Mutating a minibinder against a Bacteroidota START-like domain-containing protein

The target, which may be a single domain of the full protein: MSKKQLYTLEYPVRCSPTILYDFLATSSGLQEWFADKVDDEDGTFSFSWNGSEDTAEVLDQEEEKFIRFHWSHAPKDEYFEFAIEKSEVTNQTILVIKDFAEKKEIKDQSMLWDHQVKDLFHRLGN

The starting binder, 72 residues long: GFNFFARIPNPRFRRLFQRKFNRYYSFYEREYGGKMSEEEFEEMIEELFERLFERFEEEYLEEEEEEEEEEQ

A model of the two together, with the target as the first chain:
């Protein structure tokens, strides 16, 4: 029986938490890198890829720290999250992504995140 | 044949798979579209589809069984 499991990705970036959070937690910011179209209504986000729409609710957030989403169609205990941390060693800002996927899919999903984050960092001037 | 999603007769499951697939497709097209031959890109997309579909089909068959067992 395959079950989705939590996995975590970390991406160092040269960007203030204030600027980075705007790209992670607003519809206009997310539209720059995460999805083709993004709309936001009272904590419900609509994301579109290639004409297909998906919705997610914000479960929790803290400015400049994190935002956690739940896909409307996913099991109740699944989520995806963008968090902003600071490296204790280099003092760099770190984008931390948590997500759920089946073990067999994690490699493909991680490659997708890598490419999306590359777009995000390009938009940030990195 | 032309419509990959016709292989999923259940409308709910078809929409769920379309969402997953289109997220990958949007990115693959942006990253690789125009950077390889149409034949190479099409083959890559077919491989992506089959890989995702196999995992999706397994997941949704399992979900269907759970829903049927929980209904009283």
């Amino acid at each position: 029986m395959s079950k989705k499991q939590l996995y975590t990705l970390e991406y160092p970036v040269r960007c203030s938490p204030t600027i980075l959070y705007d790209f992670l937690a607003t519809s206009s910011g997310l539209q720059e890198w995460f999805a083709d179209k993004v709309d936001d209504e009272d904590g419900t986000f609509s994301f579109s890829w290639n004409g297909s729409e998906d919705t997610a609710e914000v479960l929790d957030q803290e400015e400049e720290k994190f935002i956690r989403f739940h896909w409307s169609h996913a099991p109740k205990d699944e989520y995806f999250e963008f968090a902003i941390e600071k490296s204790e060693v280099t003092n760099q800002t770190i984008l931390v992504i948590k997500d759920f996927a089946e073990k067999k899919e994690i490699k493909d999903q991680s490659m997708l995140w890598d490419h999306q984050v590359k777009d995000l960092f390009h938009r940030l001037g990195n | 044949g032309f419509n990959f999603f016709a292989r999923i007769p259940n409308p709910r499951f078809r929409r769920l798979f379309q969402r997953k697939f289109n997220r990958y497709y949007s990115f693959y097209e942006r990253e690789y579209g125009g950077k390889m031959s149409e034949e190479e890109f099409e083959e890559m997309i077919e491989e992506l589809f089959e890989r995702l579909f196999e995992r999706f089909e397994e997941e949704y068959l399992e979900e269907e069984e759970e829903e049927e067992e929980e209904e009283q």

The site on the target included a helical stretch from K104 to D119, where charged and polar side chains surrounded M111, L112 and W113. It also took in the aromatic W33, F34 and W49 and the acidic strand residues D36, E53 and D54.

No binding was measured; all structures and effects described here came from a structure prediction model. Each mutant was made from, and compared with, the best binder so far, called the reference. The first reference was the starting design, which could not be placed reliably on the target.

The first mutant changed R to H at position 19, R to L at 23, S to L at 26 and E to A at 62, and its predicted affinity fell. Three mutations lay in the binder's first helix and the last in its second. Neither design had a trustworthy pose, so contacts could not explain the loss.

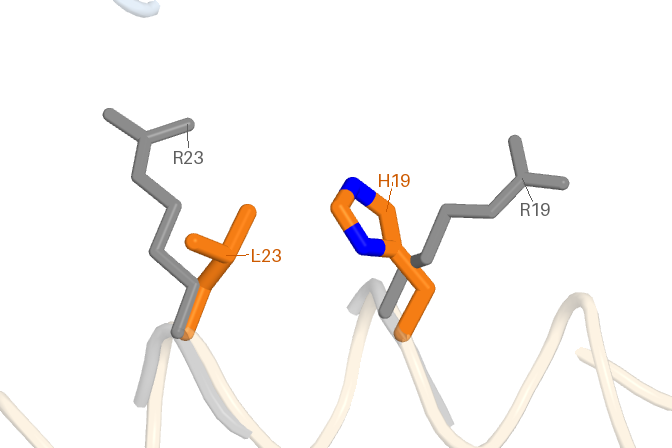
R to L at 23 and R to H at 19, with the old binder laid onto the new pose, old side chains gray and new ones orange; target residues, blue in close-ups, were too distant to draw. Dashes in these pictures mark polar contacts in a single prediction; the text counts only contacts that most of the models share.

For the mutant with R to E at position 19 and R to V at 23, predicted binding deteriorated. The first helix lost two positive charges and gained a negative one, but its placement remained too uncertain to interpret.

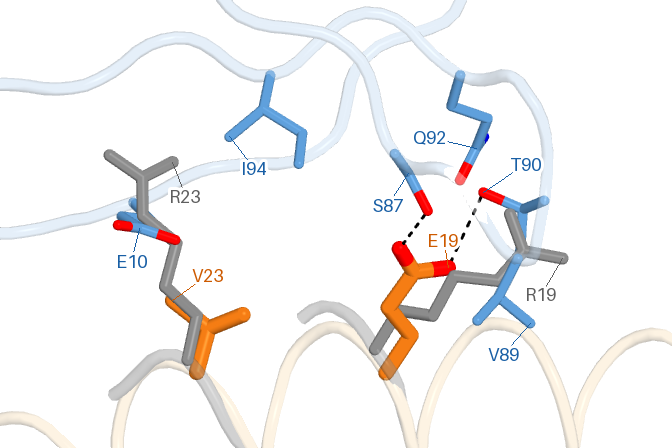
R to E at 19 and R to V at 23, with the old binder laid onto the new pose, near target E10, V89, T90 and I94.

In the modelled complex, the mutant with R to S at position 23 and Y to N at 25 bound less favorably than the reference. Two large side chains became small and polar, again without a dependable pose to supply a reason.

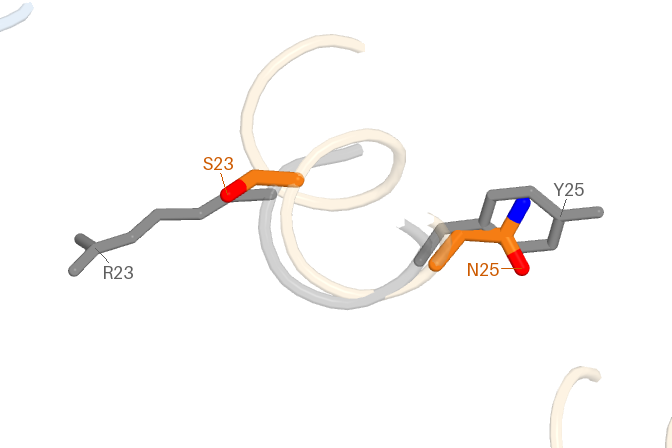
R to S at 23 and Y to N at 25, with the old binder laid onto the new pose.

Next, E to A at position 31 and E to A at 62 raised predicted binding, and this mutant became the reference. The binder now had a defined pose, with A31 against target H115 and A62 against target M1. Shedding two negative charges may have helped an acidic binder approach a site rich in carboxylates, though neither mutation could be credited separately.

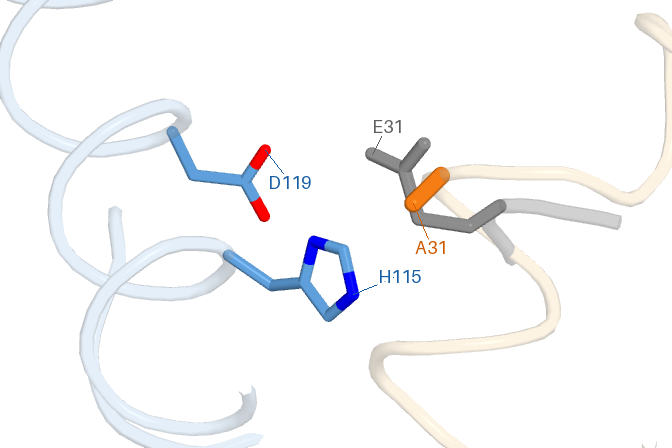
E to A at 31, with target H115 and D119.

The binder was then modified by A to T at position 6 and F to V at 27, and its computed affinity rose sharply. Both were carried forward. Loop position 6 made no lasting contact before or after. In the first helix, F27 had lain against target W33, F34, W49, L112 and Q116, whereas V27 met L112, H115 and Q116. Binder L16 and Y28 gained packing on target H73 and L112, and binder S26 hydrogen-bonded to the target's N50 backbone, although binder R30 lost its salt bridge to D36. The smaller side chain plausibly let the whole helix settle better.

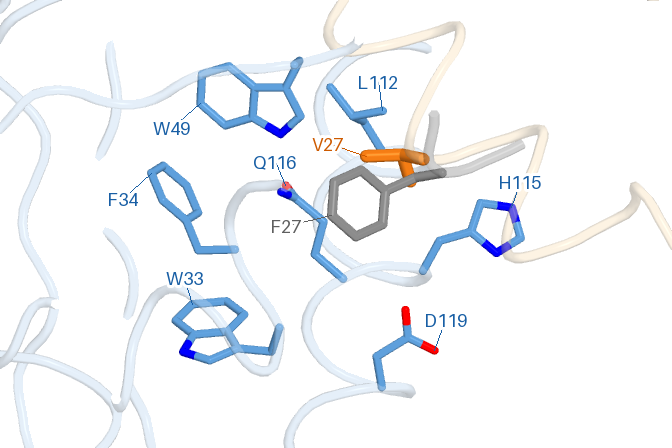
F to V at 27, with target W33, F34, W49, L112, H115 and Q116.

With R to K at position 19 and E to S at 59, predicted binding persisted about unchanged, and the reference stayed. Binder R19 had rested on target D54, which K19 only grazed. Binder E59 had hydrogen-bonded to target S2 while sitting near the like-charged E102; S59 bonded to E102 instead. Relief of repulsion may have offset the lost contacts.

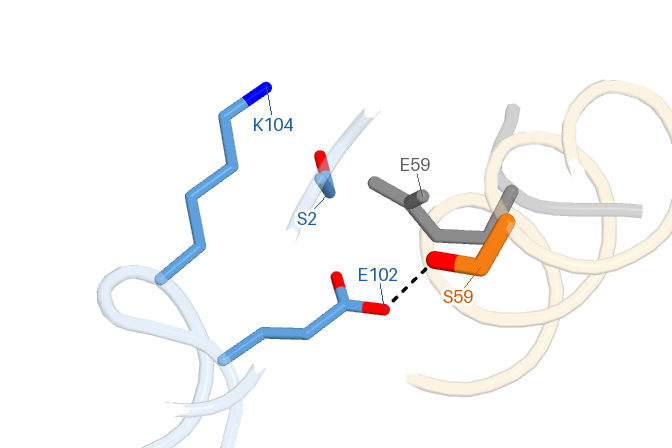
E to S at 59, with target S2, E102 and K104.

In the model, the mutant with F to L at position 5 and E to H at 63 bound about as favorably as the reference. Position 5 stayed off the interface, and either residue at 63 leaned on target M1. Binder N22 lost a hydrogen bond to target N50, and binder R23 its contact with W113, at no evident cost.

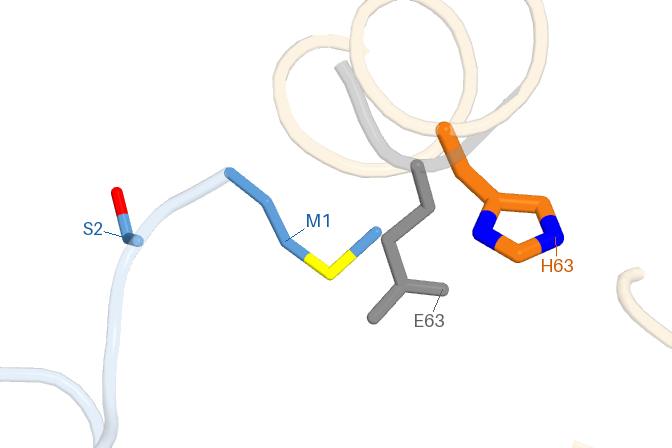
E to H at 63, with target M1 and S2.

Together, L to E at position 16, Y to W at 25, V to S at 27 and L to Y at 52 greatly lowered predicted binding. Binder E16 left target H73, and W25 only brushed target N50. S27 hydrogen-bonded to target Q116 but gave up L112 and H115, suggesting that a hydroxyl was a poor substitute for nonpolar surface there. Binder Y24 traded its bond to target E105 for one to the D108 backbone, and new packing by binder Y52 and F56 did not compensate.

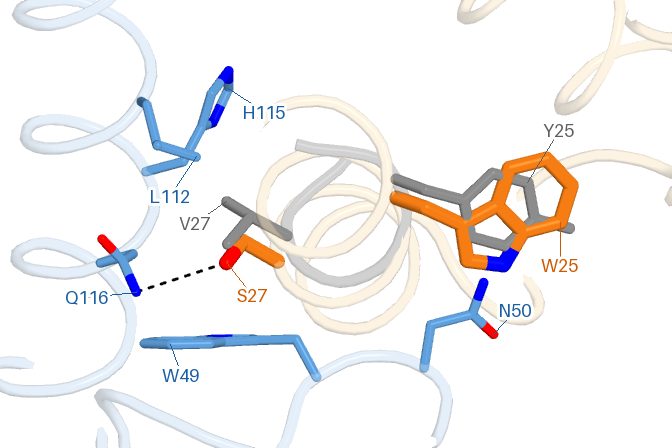
V to S at 27 and Y to W at 25, with target W49, N50, L112, H115 and Q116.

Another mutant combined R to K at position 19, R to I at 55, E to S at 59 and E to Y at 63, and its predicted affinity rose. It became the reference. This time K19 formed a salt bridge with target D54, and S59 again bonded to target E102. Binder R55 had touched target K104 and paired with D108; I55 lay across E102, K104 and E105, whose carbon stems can support a hydrophobic neighbor. Y63 scarcely reached target M1. Elsewhere, binder Y28 gained target M111 and binder R30 regained D36, while two hydrogen bonds to the target backbone disappeared. Since the mutations at 19 and 59 had been neutral as a pair, the gain presumably needed I55 or Y63, with the contacts pointing toward I55.

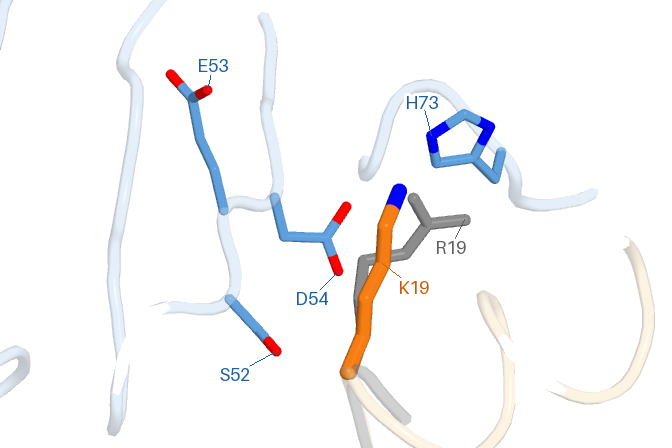
R to K at 19, with target S52, E53, D54 and H73.

For N to S at position 10 with Y to F at 60, binding was expected to remain much the same. Neither position engaged the target steadily, and binder N22 merely exchanged a hydrogen bond to target N50 for packing on W49.

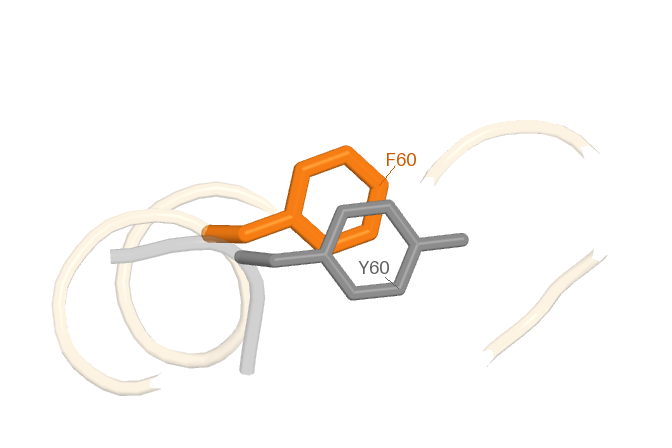
Y to F at 60, with no target residue near enough to draw.

In the computed complex, the mutant with P to L at position 9 and E to K at 29 bound about as well as the reference. Both positions lacked stable target contacts, which probably explained why even a charge reversal was tolerated.

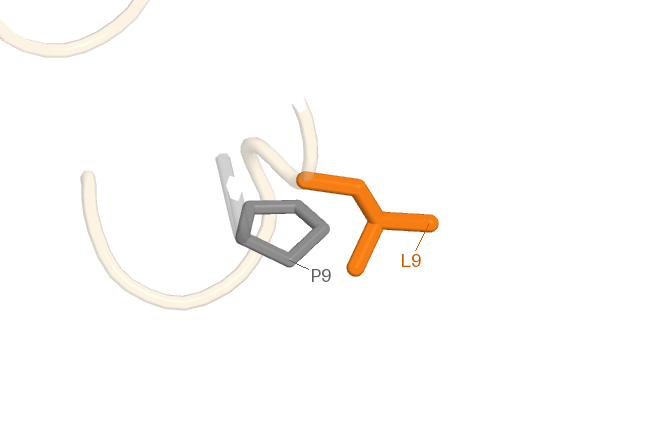
P to L at 9, with no target residue within drawing range.

Changing F to K at position 4 and R to K at 30 kept predicted binding steady. Position 4 remained outside the interface. Binder R30 had bridged target D36 and D119, whereas K30 only skimmed D36, so those salt bridges apparently contributed little.

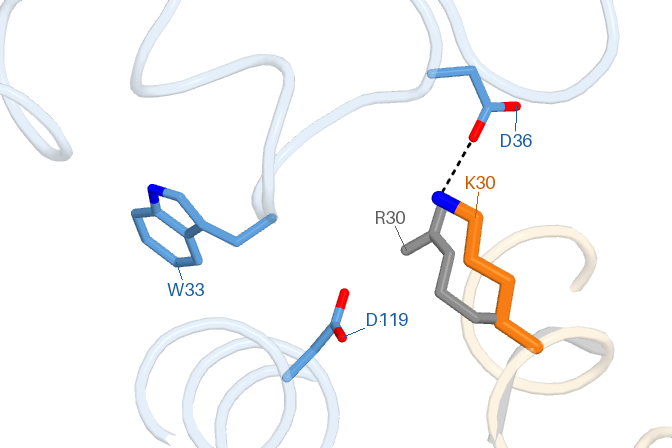
R to K at 30, with target W33, D36 and D119.

The binder next received K to H at position 19, R to Y at 23, Y to Q at 24 and E to R at 58, and its modelled affinity fell steeply. No reliable pose survived. In the reference, R23 lay against target F34, W49, L112 and W113 and hydrogen-bonded to Q116, while Y24 bonded to target E105 and Q109 and covered D108 and L112. Binder K19 and E58 paired with target D54 and K104. With so much disturbed, no single mutation could be blamed.

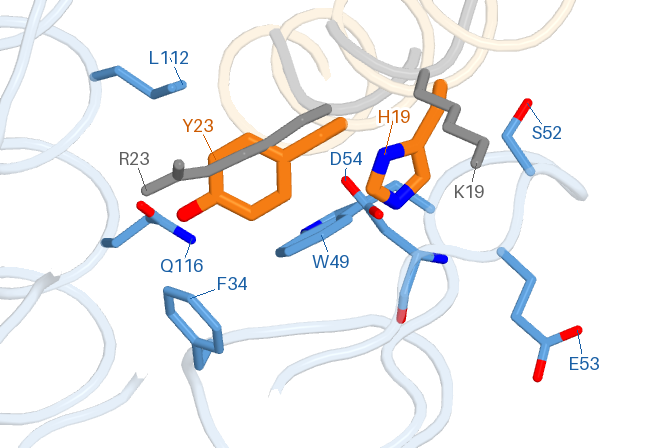
R to Y at 23 and K to H at 19, laid onto the reference pose, with target F34, W49, D54, L112 and Q116.

For the mutant with R to A at position 23, Y to H at 25, R to H at 51 and A to Y at 62, predicted binding deteriorated severely, and the pose became uncertain. Binder Y25 and A62 had made little or no contact. The likelier causes were truncating R23 and replacing R51, which had formed a salt bridge with target D108.

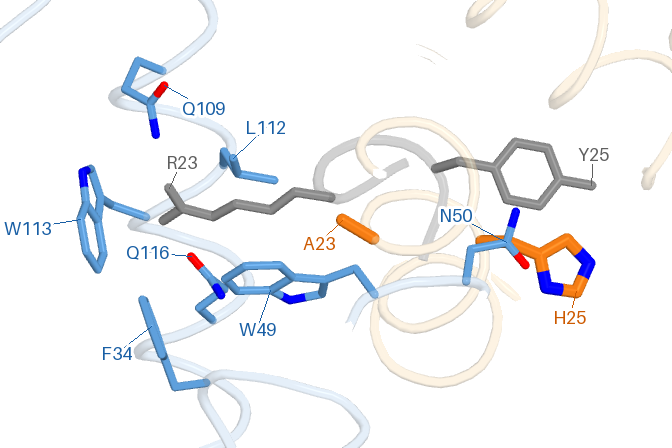
R to A at 23 and Y to H at 25, laid onto the reference pose, with target F34, W49, N50, W113 and Q116.

In the model, the mutant with K to L at position 20, R to W at 23, L to H at 52 and I to K at 55 bound far less favorably than the reference. W23 reached target F34, W49, W71 and L112 but lacked arginine's contacts with W113 and Q116, hinting that bulk alone was insufficient. L20 forfeited a salt bridge to target E105, and H52 made only glancing contact there. A new bridge from binder K55 to target D108 did not rescue the mutant.

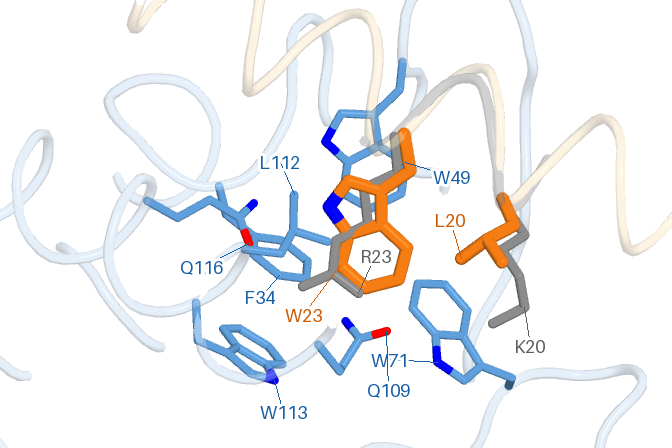
R to W at 23 and K to L at 20, with target F34, W49, W71, Q109 and L112.

Here K to H at position 20 and R to E at 23 lowered computed binding drastically, leaving no dependable pose. Mostly neutral histidine would pair poorly with target E105, and a carboxylate would be ill suited to the target's aromatic rings, whose faces attract cations.

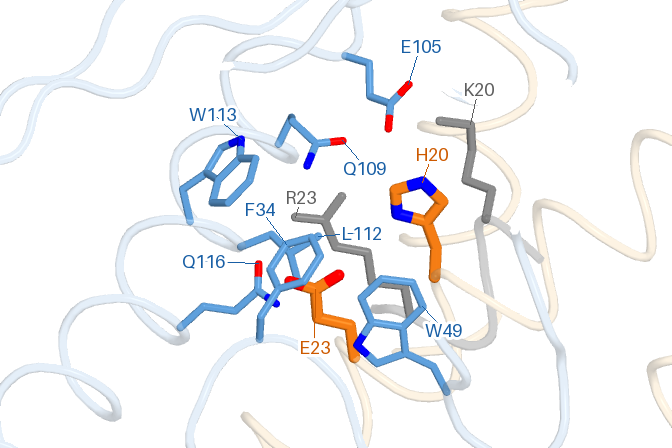
R to E at 23 and K to H at 20, laid onto the reference pose, with target F34, W49, E105, W113 and Q116.

The binder was also modified by E to K at position 29 and R to K at 30, and its predicted affinity held steady. Position 29 still had no steady partner. K30 kept the bridge to target D119, lost D36 and sat near the positive target R123, again suggesting a forgiving position.

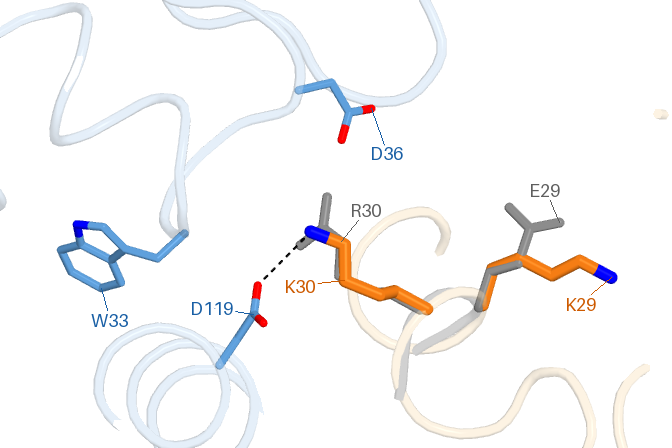
R to K at 30 and E to K at 29, with target W33, D36 and D119.

With N to S at position 22, R to K at 23, A to I at 31 and E to L at 66, predicted binding deteriorated. S22 lost asparagine's hydrogen bonds to target N50 and S52. K23 retained target W49 and L112 but not F34, W113 or Q116, so charge alone seemed unable to replace arginine's flat, hydrogen-bonding guanidinium group. I31 still met target H115, L66 hardly touched target M1, and binder K19, Y28 and I55 each lost some packing.

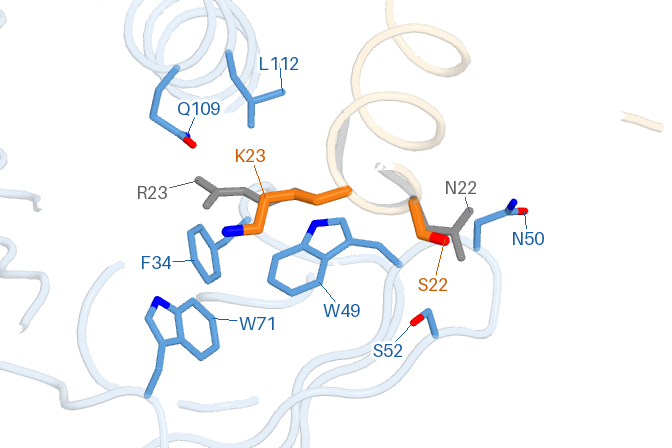
R to K at 23 and N to S at 22, with target F34, W49, N50, S52 and L112.

The best design overall carried T6, K19, V27, A31, I55, S59, A62 and Y63. It had a confidently modelled interface and was predicted to bind far better than the start.

Its sequence: GFNFFTRIPNPRFRRLFQKKFNRYYSVYERAYGGKMSEEEFEEMIEELFERLFEIFEESYLAYEEEEEEEEQ

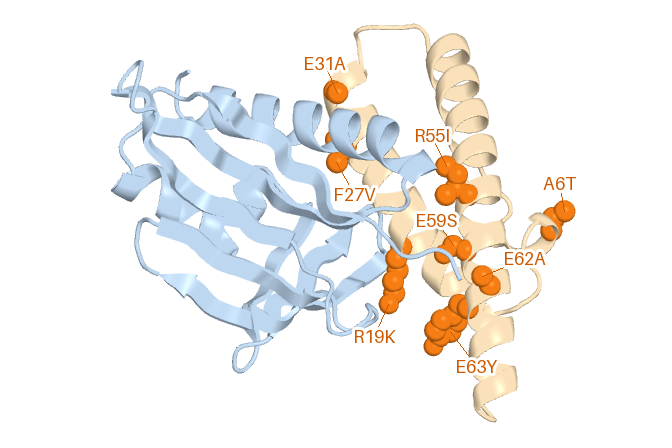
The final complex, with the target pale blue, the binder pale orange and side chains that differ from the start as orange spheres.

The predictions favored an interface carried mainly by the binder's first helix, with arginine at 23 against the target's aromatic cluster, tyrosines at 24, 28 and 32 along the target helix, a compact hydrophobe at 27 and alanine at 31. Around this core they favored lysines at 19 and 20 for target D54 and E105, and asparagine at 22 for target N50 and S52. On the second helix, the preferred design paired R51 and E58 with target D108 and K104, kept 52 and 55 aliphatic, and offered target E102 a neutral serine at 59.

The tested loop positions and positions 29, 30 and 60 tolerated the changes tried. The predictions argued against a bulky ring or a small polar group at 27, against losing the charge at 20, and above all against replacing R23. Every mutant lacking that arginine fared worse, although each also carried other mutations, so its importance remained an inference.